# Recognition of a CRM Domain Surface by a Nanobody

A surface that mixes hydrocarbon with charged and polar groups poses a double problem: a partner must cover the nonpolar side chains while compensating the polar ones for the water they lose. The site considered here, on a CRM domain-containing protein from Verrucomicrobiota, is of this kind, with leucines lying among carboxylates, amides and hydroxyls on helices and loops.

Target sequence: MSAPLTTRQICDLRGRAQRLEAVLKLGKLGITDGFLKSVNEALDQHELIKIKFADLKDQKRELAPQLATLTTSTLVTLIGNVAVLYRQQADPEKRKVDLD

Starting binder, a 116-residue nanobody: EVQLVESGGGLVQAGGSLRLFCAASGFTVSDSLMAWLRQAPGKRREWVALINSDGNTVYADSVKDRFTISRDNAKNTVSLQMNSLKPEDTAIYFCARGSLLSPDLWGQGTQVTVSS

Folding the sequences together gives this model.
């Protein structure tokens, strides 16, 4: 398990995320095996991703941390109906997000 | 045939503990998102705990630090250890596969009753 991110690193990631488009939308079925697979694939590809709550917005404060835990990723922020997740790519040669 | 069978429910005094078991047949629990849900009389069914294929777990706020979901891959079972039980935990507890909101497989449920 990677070391926890520092406050500085979280702030850096939050700033980078502002320009991203959501790559996935959480629908009314919530967190499913299929959705988790899609999230893991997106994290492997991009490391820093946005997930939009297209449904279940009243549960976002519960579901966003669940997504992070279930994908072994960090919940960088939850702003409006968008959760930002980060997971460092295990292969150093494939990493796209440079944290100090 | 694919099925889930819950057991271990019963009557317990507040502050007590109980362990529920869910036996799966026809599929491998370690390949699936597995859940415990519960339904109290007159209330909607609510989720309790999840364990995914990687072994990551999440809990509803109402049971966090009191309940532990676990999996025994050799016995193909999922279990729920319930500690510090409260009357509010009284419900039928269901084992489910697939998701919290739209499971594709359910067990019959096991009754847990917590007396004050």

All structures and outcomes here are computed rather than measured, so every effect on binding is a prediction. Residues are numbered sequentially along each chain, not by an antibody convention.

In the starting complex, binder Leu33 in CDR1 rests against target Thr32, and its backbone hydrogen-bonds to target Asp33. Framework Trp47 meets target Glu62 and Gln66, while Asn52, Asn56 and Val58 of CDR2 gather around target Leu70. In CDR3, Ser99 lies against target Thr32, and Leu101 against target Leu29 and Leu56. Each trial mutates the best binder so far, called the incumbent.

## 1. Ser32→Arg

One would expect the Ser32→Arg variant to bind more tightly than the starting design. Serine at this CDR1 position only grazes target Asp33, whereas arginine lies against it and forms a salt bridge. The gain plausibly comes from a side chain long enough to bring positive charge to the carboxylate. The variant becomes the incumbent.

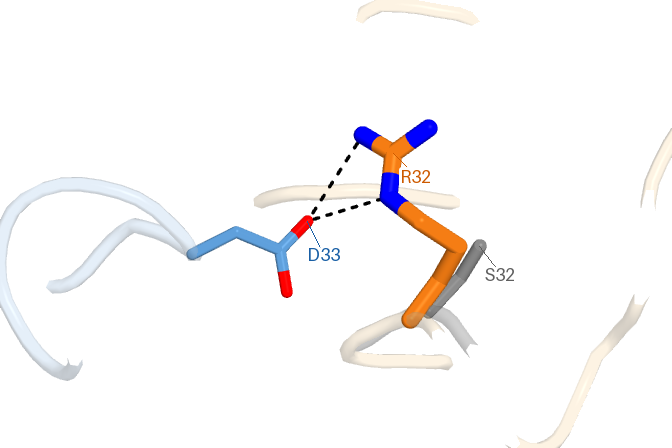
Ser32→Arg beside target Asp33, with the old side chain in gray, the new one in orange and the target in blue. These views use one predicted model apiece and draw its polar contacts as dashes; only those that persist from model to model count as bonds in the text.

## 2. Leu33→Met and Asn52→Ser

With Leu33→Met and Asn52→Ser, the interface is predicted to bind better. Methionine keeps leucine's contacts and extends the packing to target Ile31 and Leu36. In CDR2, serine gives up asparagine's packing and hydrogen bond at target Leu70. Wider nonpolar contact may outweigh that loss, but this trial cannot apportion the credit. Both mutations are carried forward.

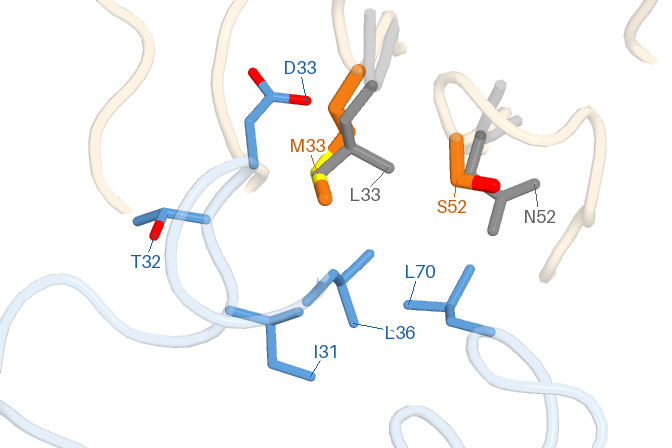
Leu33→Met and Asn52→Ser with target Ile31, Thr32, Asp33, Leu36 and Leu70.

## 3. Arg32→Ser and Asp54→Gly

The binder with Arg32→Ser and Asp54→Gly should, by prediction, bind far less avidly than the incumbent. The salt bridge to target Asp33 disappears, as does a hydrogen bond from Asp54 in CDR2 to target Asn40. Binder Ser99 gains a hydrogen bond to the backbone of target Leu29, apparently too little compensation for the polar contacts lost. The incumbent stays.

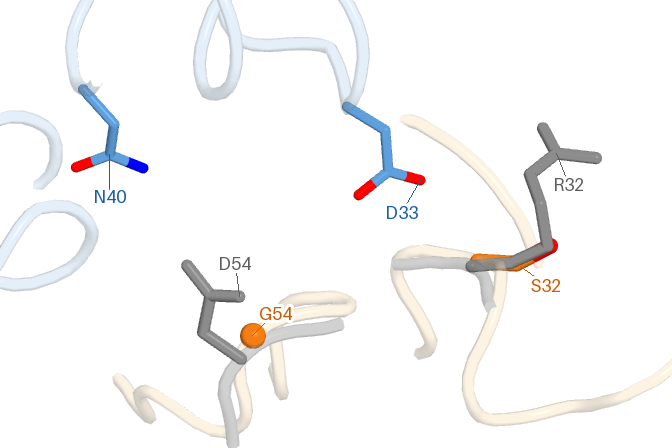
Arg32→Ser and Asp54→Gly with target Asp33 and Asn40.

## 4. Met33→Phe and Asn56→Tyr

The model suggests that Met33→Phe with Asn56→Tyr leaves affinity far lower than before. In the incumbent, Met33 fits against target Ile31, Thr32 and Leu36, while Asn56 hydrogen-bonds to target Thr72 and the Leu70 backbone. Aromatic rings may be too bulky at either position, but the variant has no reliably predicted pose in which to check this. Neither mutation is kept.

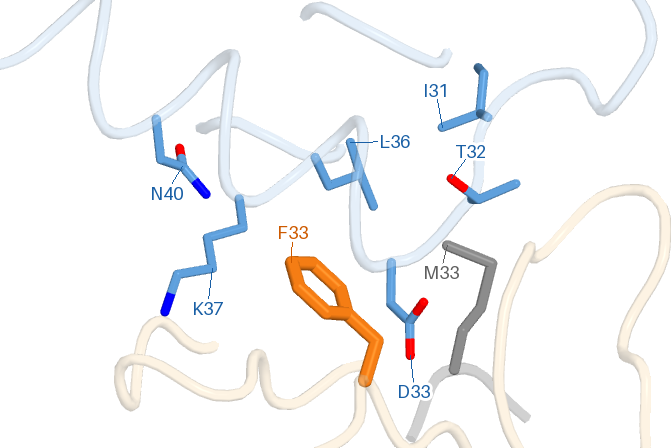
Met33→Phe with target Ile31, Thr32, Asp33, Leu36, Lys37 and Asn40.

## 5. Met33→His and Ser102→Met

Upon Met33→His and Ser102→Met, the complex is predicted to form far less readily. Histidine puts a polar ring where methionine meets target Ile31 and Leu36, and a long side chain replaces a CDR3 serine that only brushes target Leu29. Either could be responsible, and the variant's placement is too uncertain to define new contacts. The incumbent is unchanged.

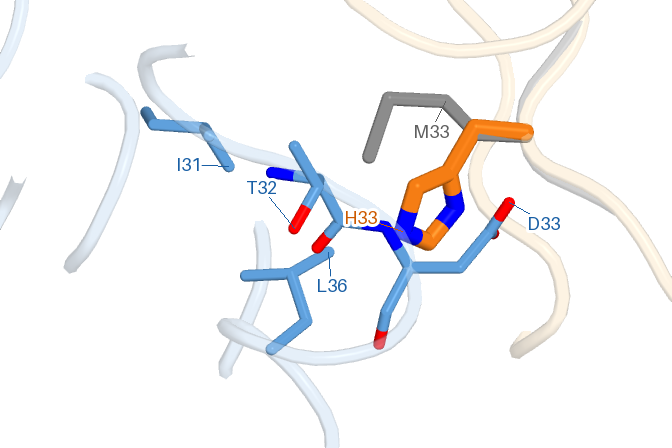
Met33→His, with the variant laid onto the earlier design's pose, beside target Ile31, Thr32, Asp33 and Leu36.

## 6. Ser52→Asn

One would expect the Ser52→Asn variant to bind about as tightly as the incumbent. Where serine makes only marginal contact, asparagine again leans on target Leu70 and hydrogen-bonds to its backbone. The added bond may merely repay the cost of stripping water from the amide. Ser52 is retained.

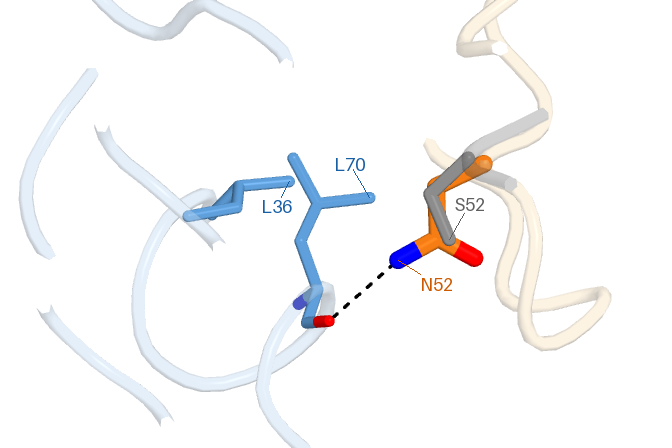
Ser52→Asn with target Leu36 and Leu70.

## 7. Leu101→Gly

For the Leu101→Gly variant, the modelled interface binds far worse. This CDR3 leucine covers target Leu56, whereas glycine offers only a backbone hydrogen bond to target Gln59. Elsewhere the binder loses the Arg32 salt bridge and the hydrogen bonds from Trp47 to target Glu62 and from Asn56 to target Leu70, although its Met33 and Ser53 gain contacts with target Asp33. Such scattered changes suggest that Leu101 helps seat the whole nanobody. The leucine stays.

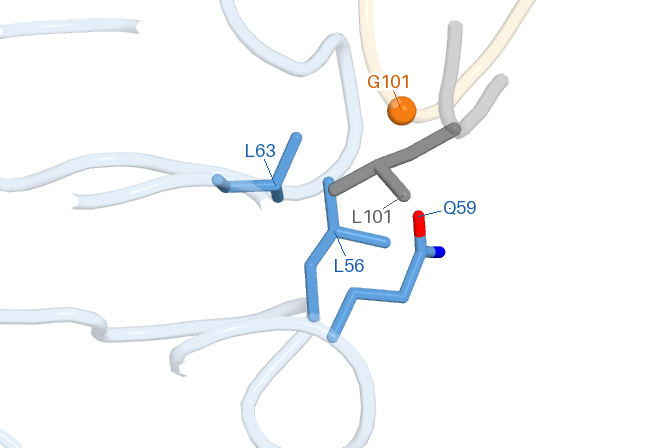
Leu101→Gly, with the old binder laid onto the new pose, beside target Leu56, Gln59 and Leu63.

## 8. Ser99→Lys

The binder with Ser99→Lys is expected to bind less avidly than the incumbent. Both side chains at this CDR3 position rest on target Thr32, so the contacts do not explain the decline. Added bulk or charge may be unwelcome here. The mutation is dropped.

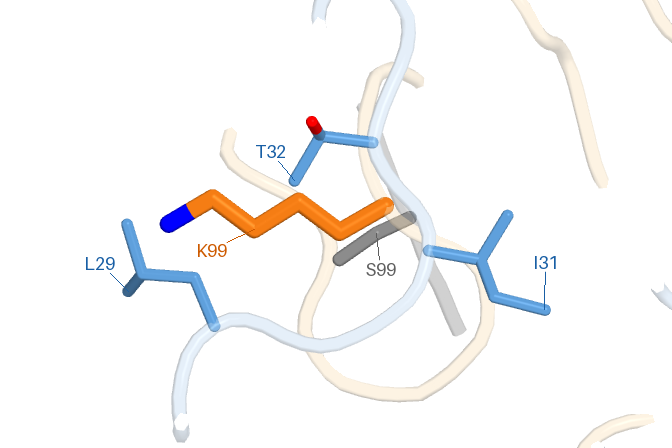
Ser99→Lys with target Leu29, Ile31 and Thr32.

## 9. Val58→Ser and Ser99→Val

The model suggests that Val58→Ser with Ser99→Val leaves affinity much lower than before. The incumbent's Val58 sits against target Gln66, Thr69 and Leu70, and serine would offer them less nonpolar surface. A branched valine might also fit poorly where binder Ser99 meets target Thr32. Without a dependable pose both ideas remain conjecture, and neither mutation is kept.

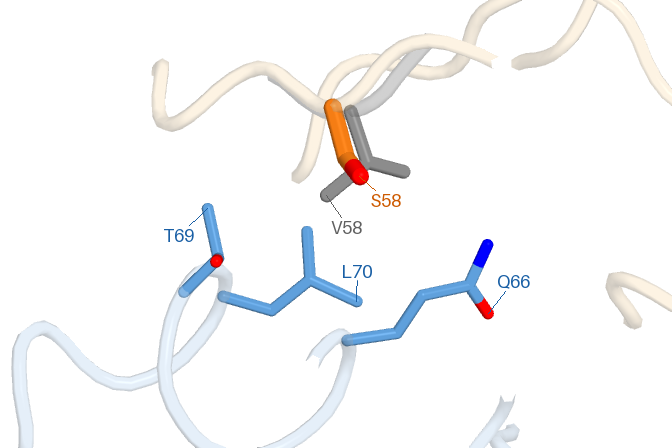
Val58→Ser with target Gln66, Thr69 and Leu70.

## 10. Ser99→Met

Upon Ser99→Met, the complex is computed to form less readily. Contact with target Thr32 persists, but binder Met33 loses its packing against target Ile31. Since neutral methionine shares lysine's outcome, size seems a likelier difficulty than charge alone. Ser99 remains.

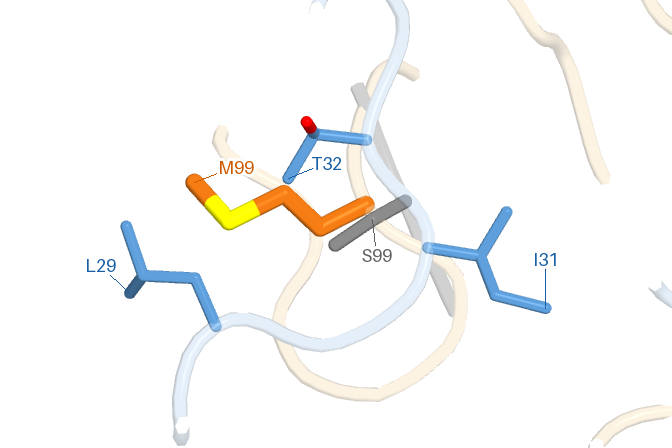
Ser99→Met with target Leu29, Ile31 and Thr32.

## 11. Arg32→Ser

One would expect the Arg32→Ser variant to bind more weakly than the incumbent. Serine scarcely reaches target Asp33, and the salt bridge is lost. The decline is smaller than in trial 3, which implies that Asp54→Gly adds a penalty there. Arg32 is retained.

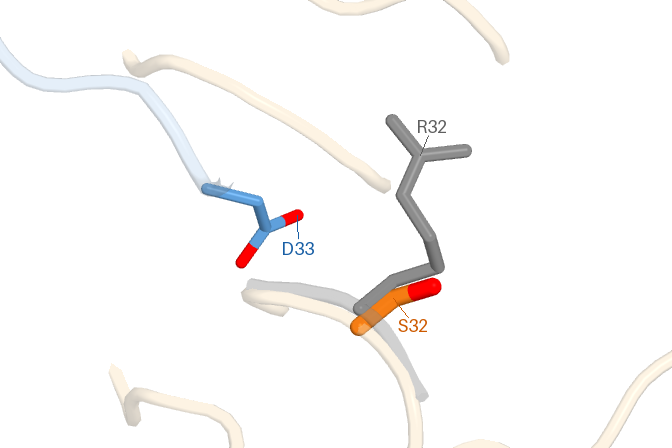
Arg32→Ser with target Asp33.

## 12. Asn56→Gly and Ser102→Asn

With Asn56→Gly and Ser102→Asn, the interface is predicted to bind far worse. Glycine forfeits the hydrogen bonds to target Thr72 and the Leu70 backbone, along with most of the contact with that leucine. Binder Asn102 now lies against target Leu29, to whose backbone binder Ser99 gains a hydrogen bond. The CDR2 losses are the likelier cause, though the mutations are not tested separately. The incumbent stands.

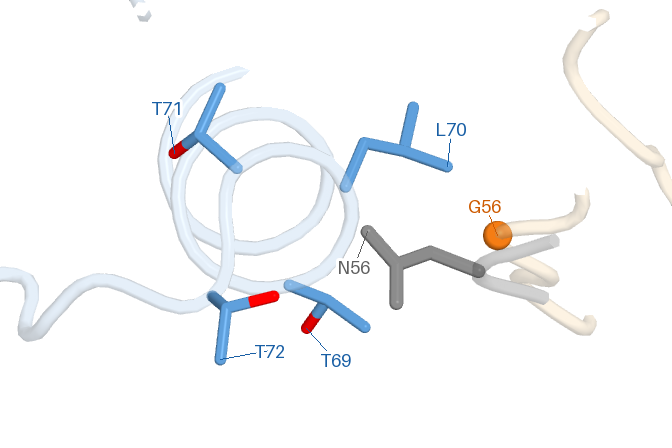
Asn56→Gly with target Thr69, Leu70, Thr71 and Thr72.

## 13. Leu100→Tyr

The binder with Leu100→Tyr should, in the model, bind more avidly than the incumbent. Leucine at this CDR3 position hardly meets target Gln66, whereas tyrosine both packs against it and hydrogen-bonds to it. A ring bearing a hydroxyl is well suited to glutamine's methylenes and amide. Binder Ser99 and Ser102 also gain hydrogen bonds to the backbone of target Leu29, with Ser102 settling against that residue, so the whole loop may be better seated. This variant becomes the incumbent.

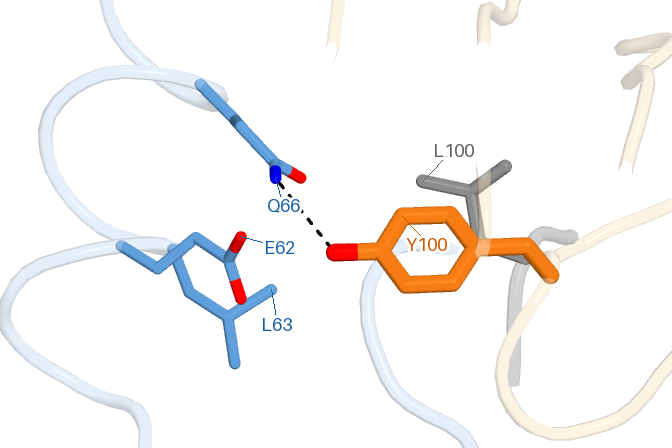
Leu100→Tyr with target Glu62, Leu63 and Gln66.

## 14. Met33→Leu

The model suggests that Met33→Leu leaves affinity about where it was. Leucine preserves the backbone hydrogen bond to target Asp33 and the contact with target Leu36. Packing against target Ile31 lapses, as does that of binder Val58 against target Gln66, at no evident cost. Met33 is kept. Each mutation of trial 2 has now been reversed with little effect, albeit in different backgrounds, so that gain cannot be assigned to either alone.

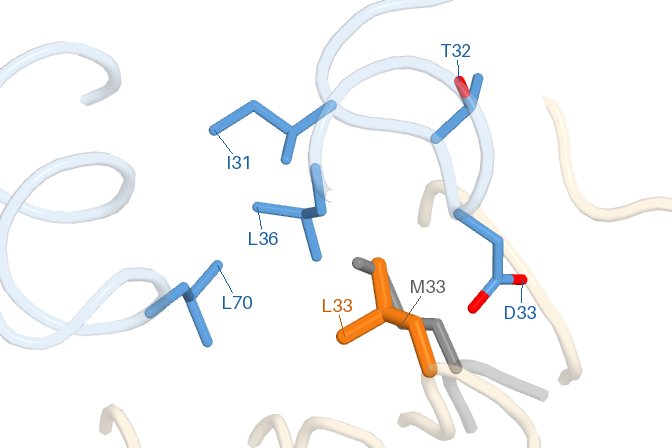
Met33→Leu with target Ile31, Thr32, Asp33, Leu36 and Leu70.

## 15. Ser102→Ala

Upon Ser102→Ala, the complex is predicted to form about as readily. Alanine still rests against target Leu29 but loses the hydrogen bond to its backbone. The serine hydroxyl thus seems to add little, perhaps because water is an equally good partner. The incumbent keeps Ser102.

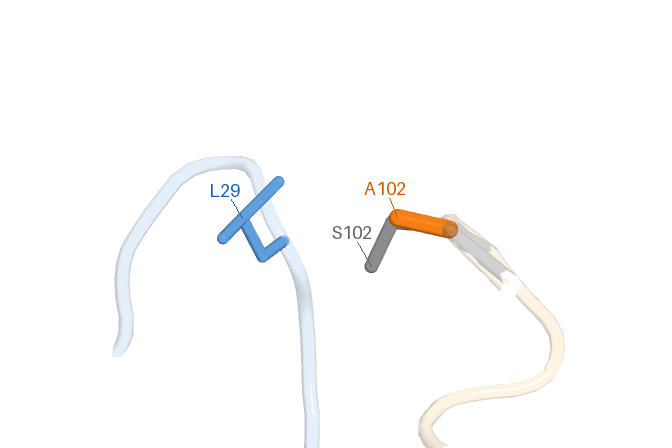
Ser102→Ala with target Leu29.

## 16. Arg32→Thr and Asp54→Gly

One would expect the variant with Arg32→Thr and Asp54→Gly to bind more weakly than the incumbent. Threonine hydrogen-bonds to target Asp33 in place of arginine's packing and salt bridge. Binder Asp54 only skims target Asn40 in this incumbent, and glycine makes no lasting contact. The lost charge pair is the more evident cause, although the glycine may contribute. Neither mutation is adopted.

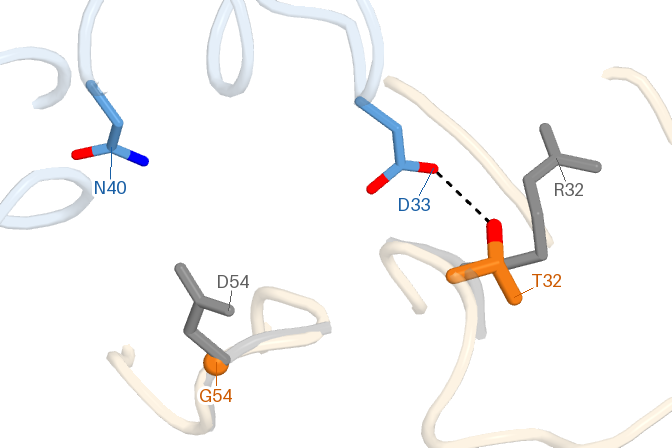
Arg32→Thr and Asp54→Gly with target Asp33 and Asn40.

## What the target asks of a binder

The best design is that of trial 13, carrying Ser32→Arg, Leu33→Met, Asn52→Ser and Leu100→Tyr. It is predicted to bind far better than the starting nanobody, and its interface is modelled with confidence.

Final sequence: EVQLVESGGGLVQAGGSLRLFCAASGFTVSDRMMAWLRQAPGKRREWVALISSDGNTVYADSVKDRFTISRDNAKNTVSLQMNSLKPEDTAIYFCARGSYLSPDLWGQGTQVTVSS

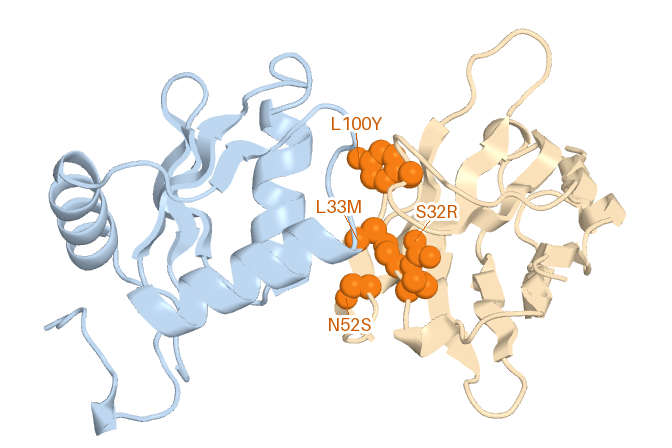
The whole final complex, with the target in pale blue, the binder in pale orange and the side chains that differ from the start as orange spheres.

The predictions most clearly favor a long cation at binder position 32 to pair with target Asp33, a tyrosine at 100 to pack and hydrogen-bond with target Gln66, and a leucine at 101 to cover target Leu56. They also favor a small residue, serine, at 99, and either methionine or leucine at 33 against target Leu36.

Binder Trp47, Leu50, Asn56 and Val58 complete the interface along the target helix bearing Glu62, Gln66 and Leu70. They appear worth preserving, although the first two are untested and the others are changed only in pairs. Binder position 52 accepts serine or asparagine, and 102 serine or alanine.

The predictions disfavor removing the charge at binder position 32, stripping the side chain from 101 or lengthening the one at 99. On the weaker evidence of paired mutations, they also disfavor rings at 33, glycine at 54, glycine or tyrosine at 56, and serine at 58.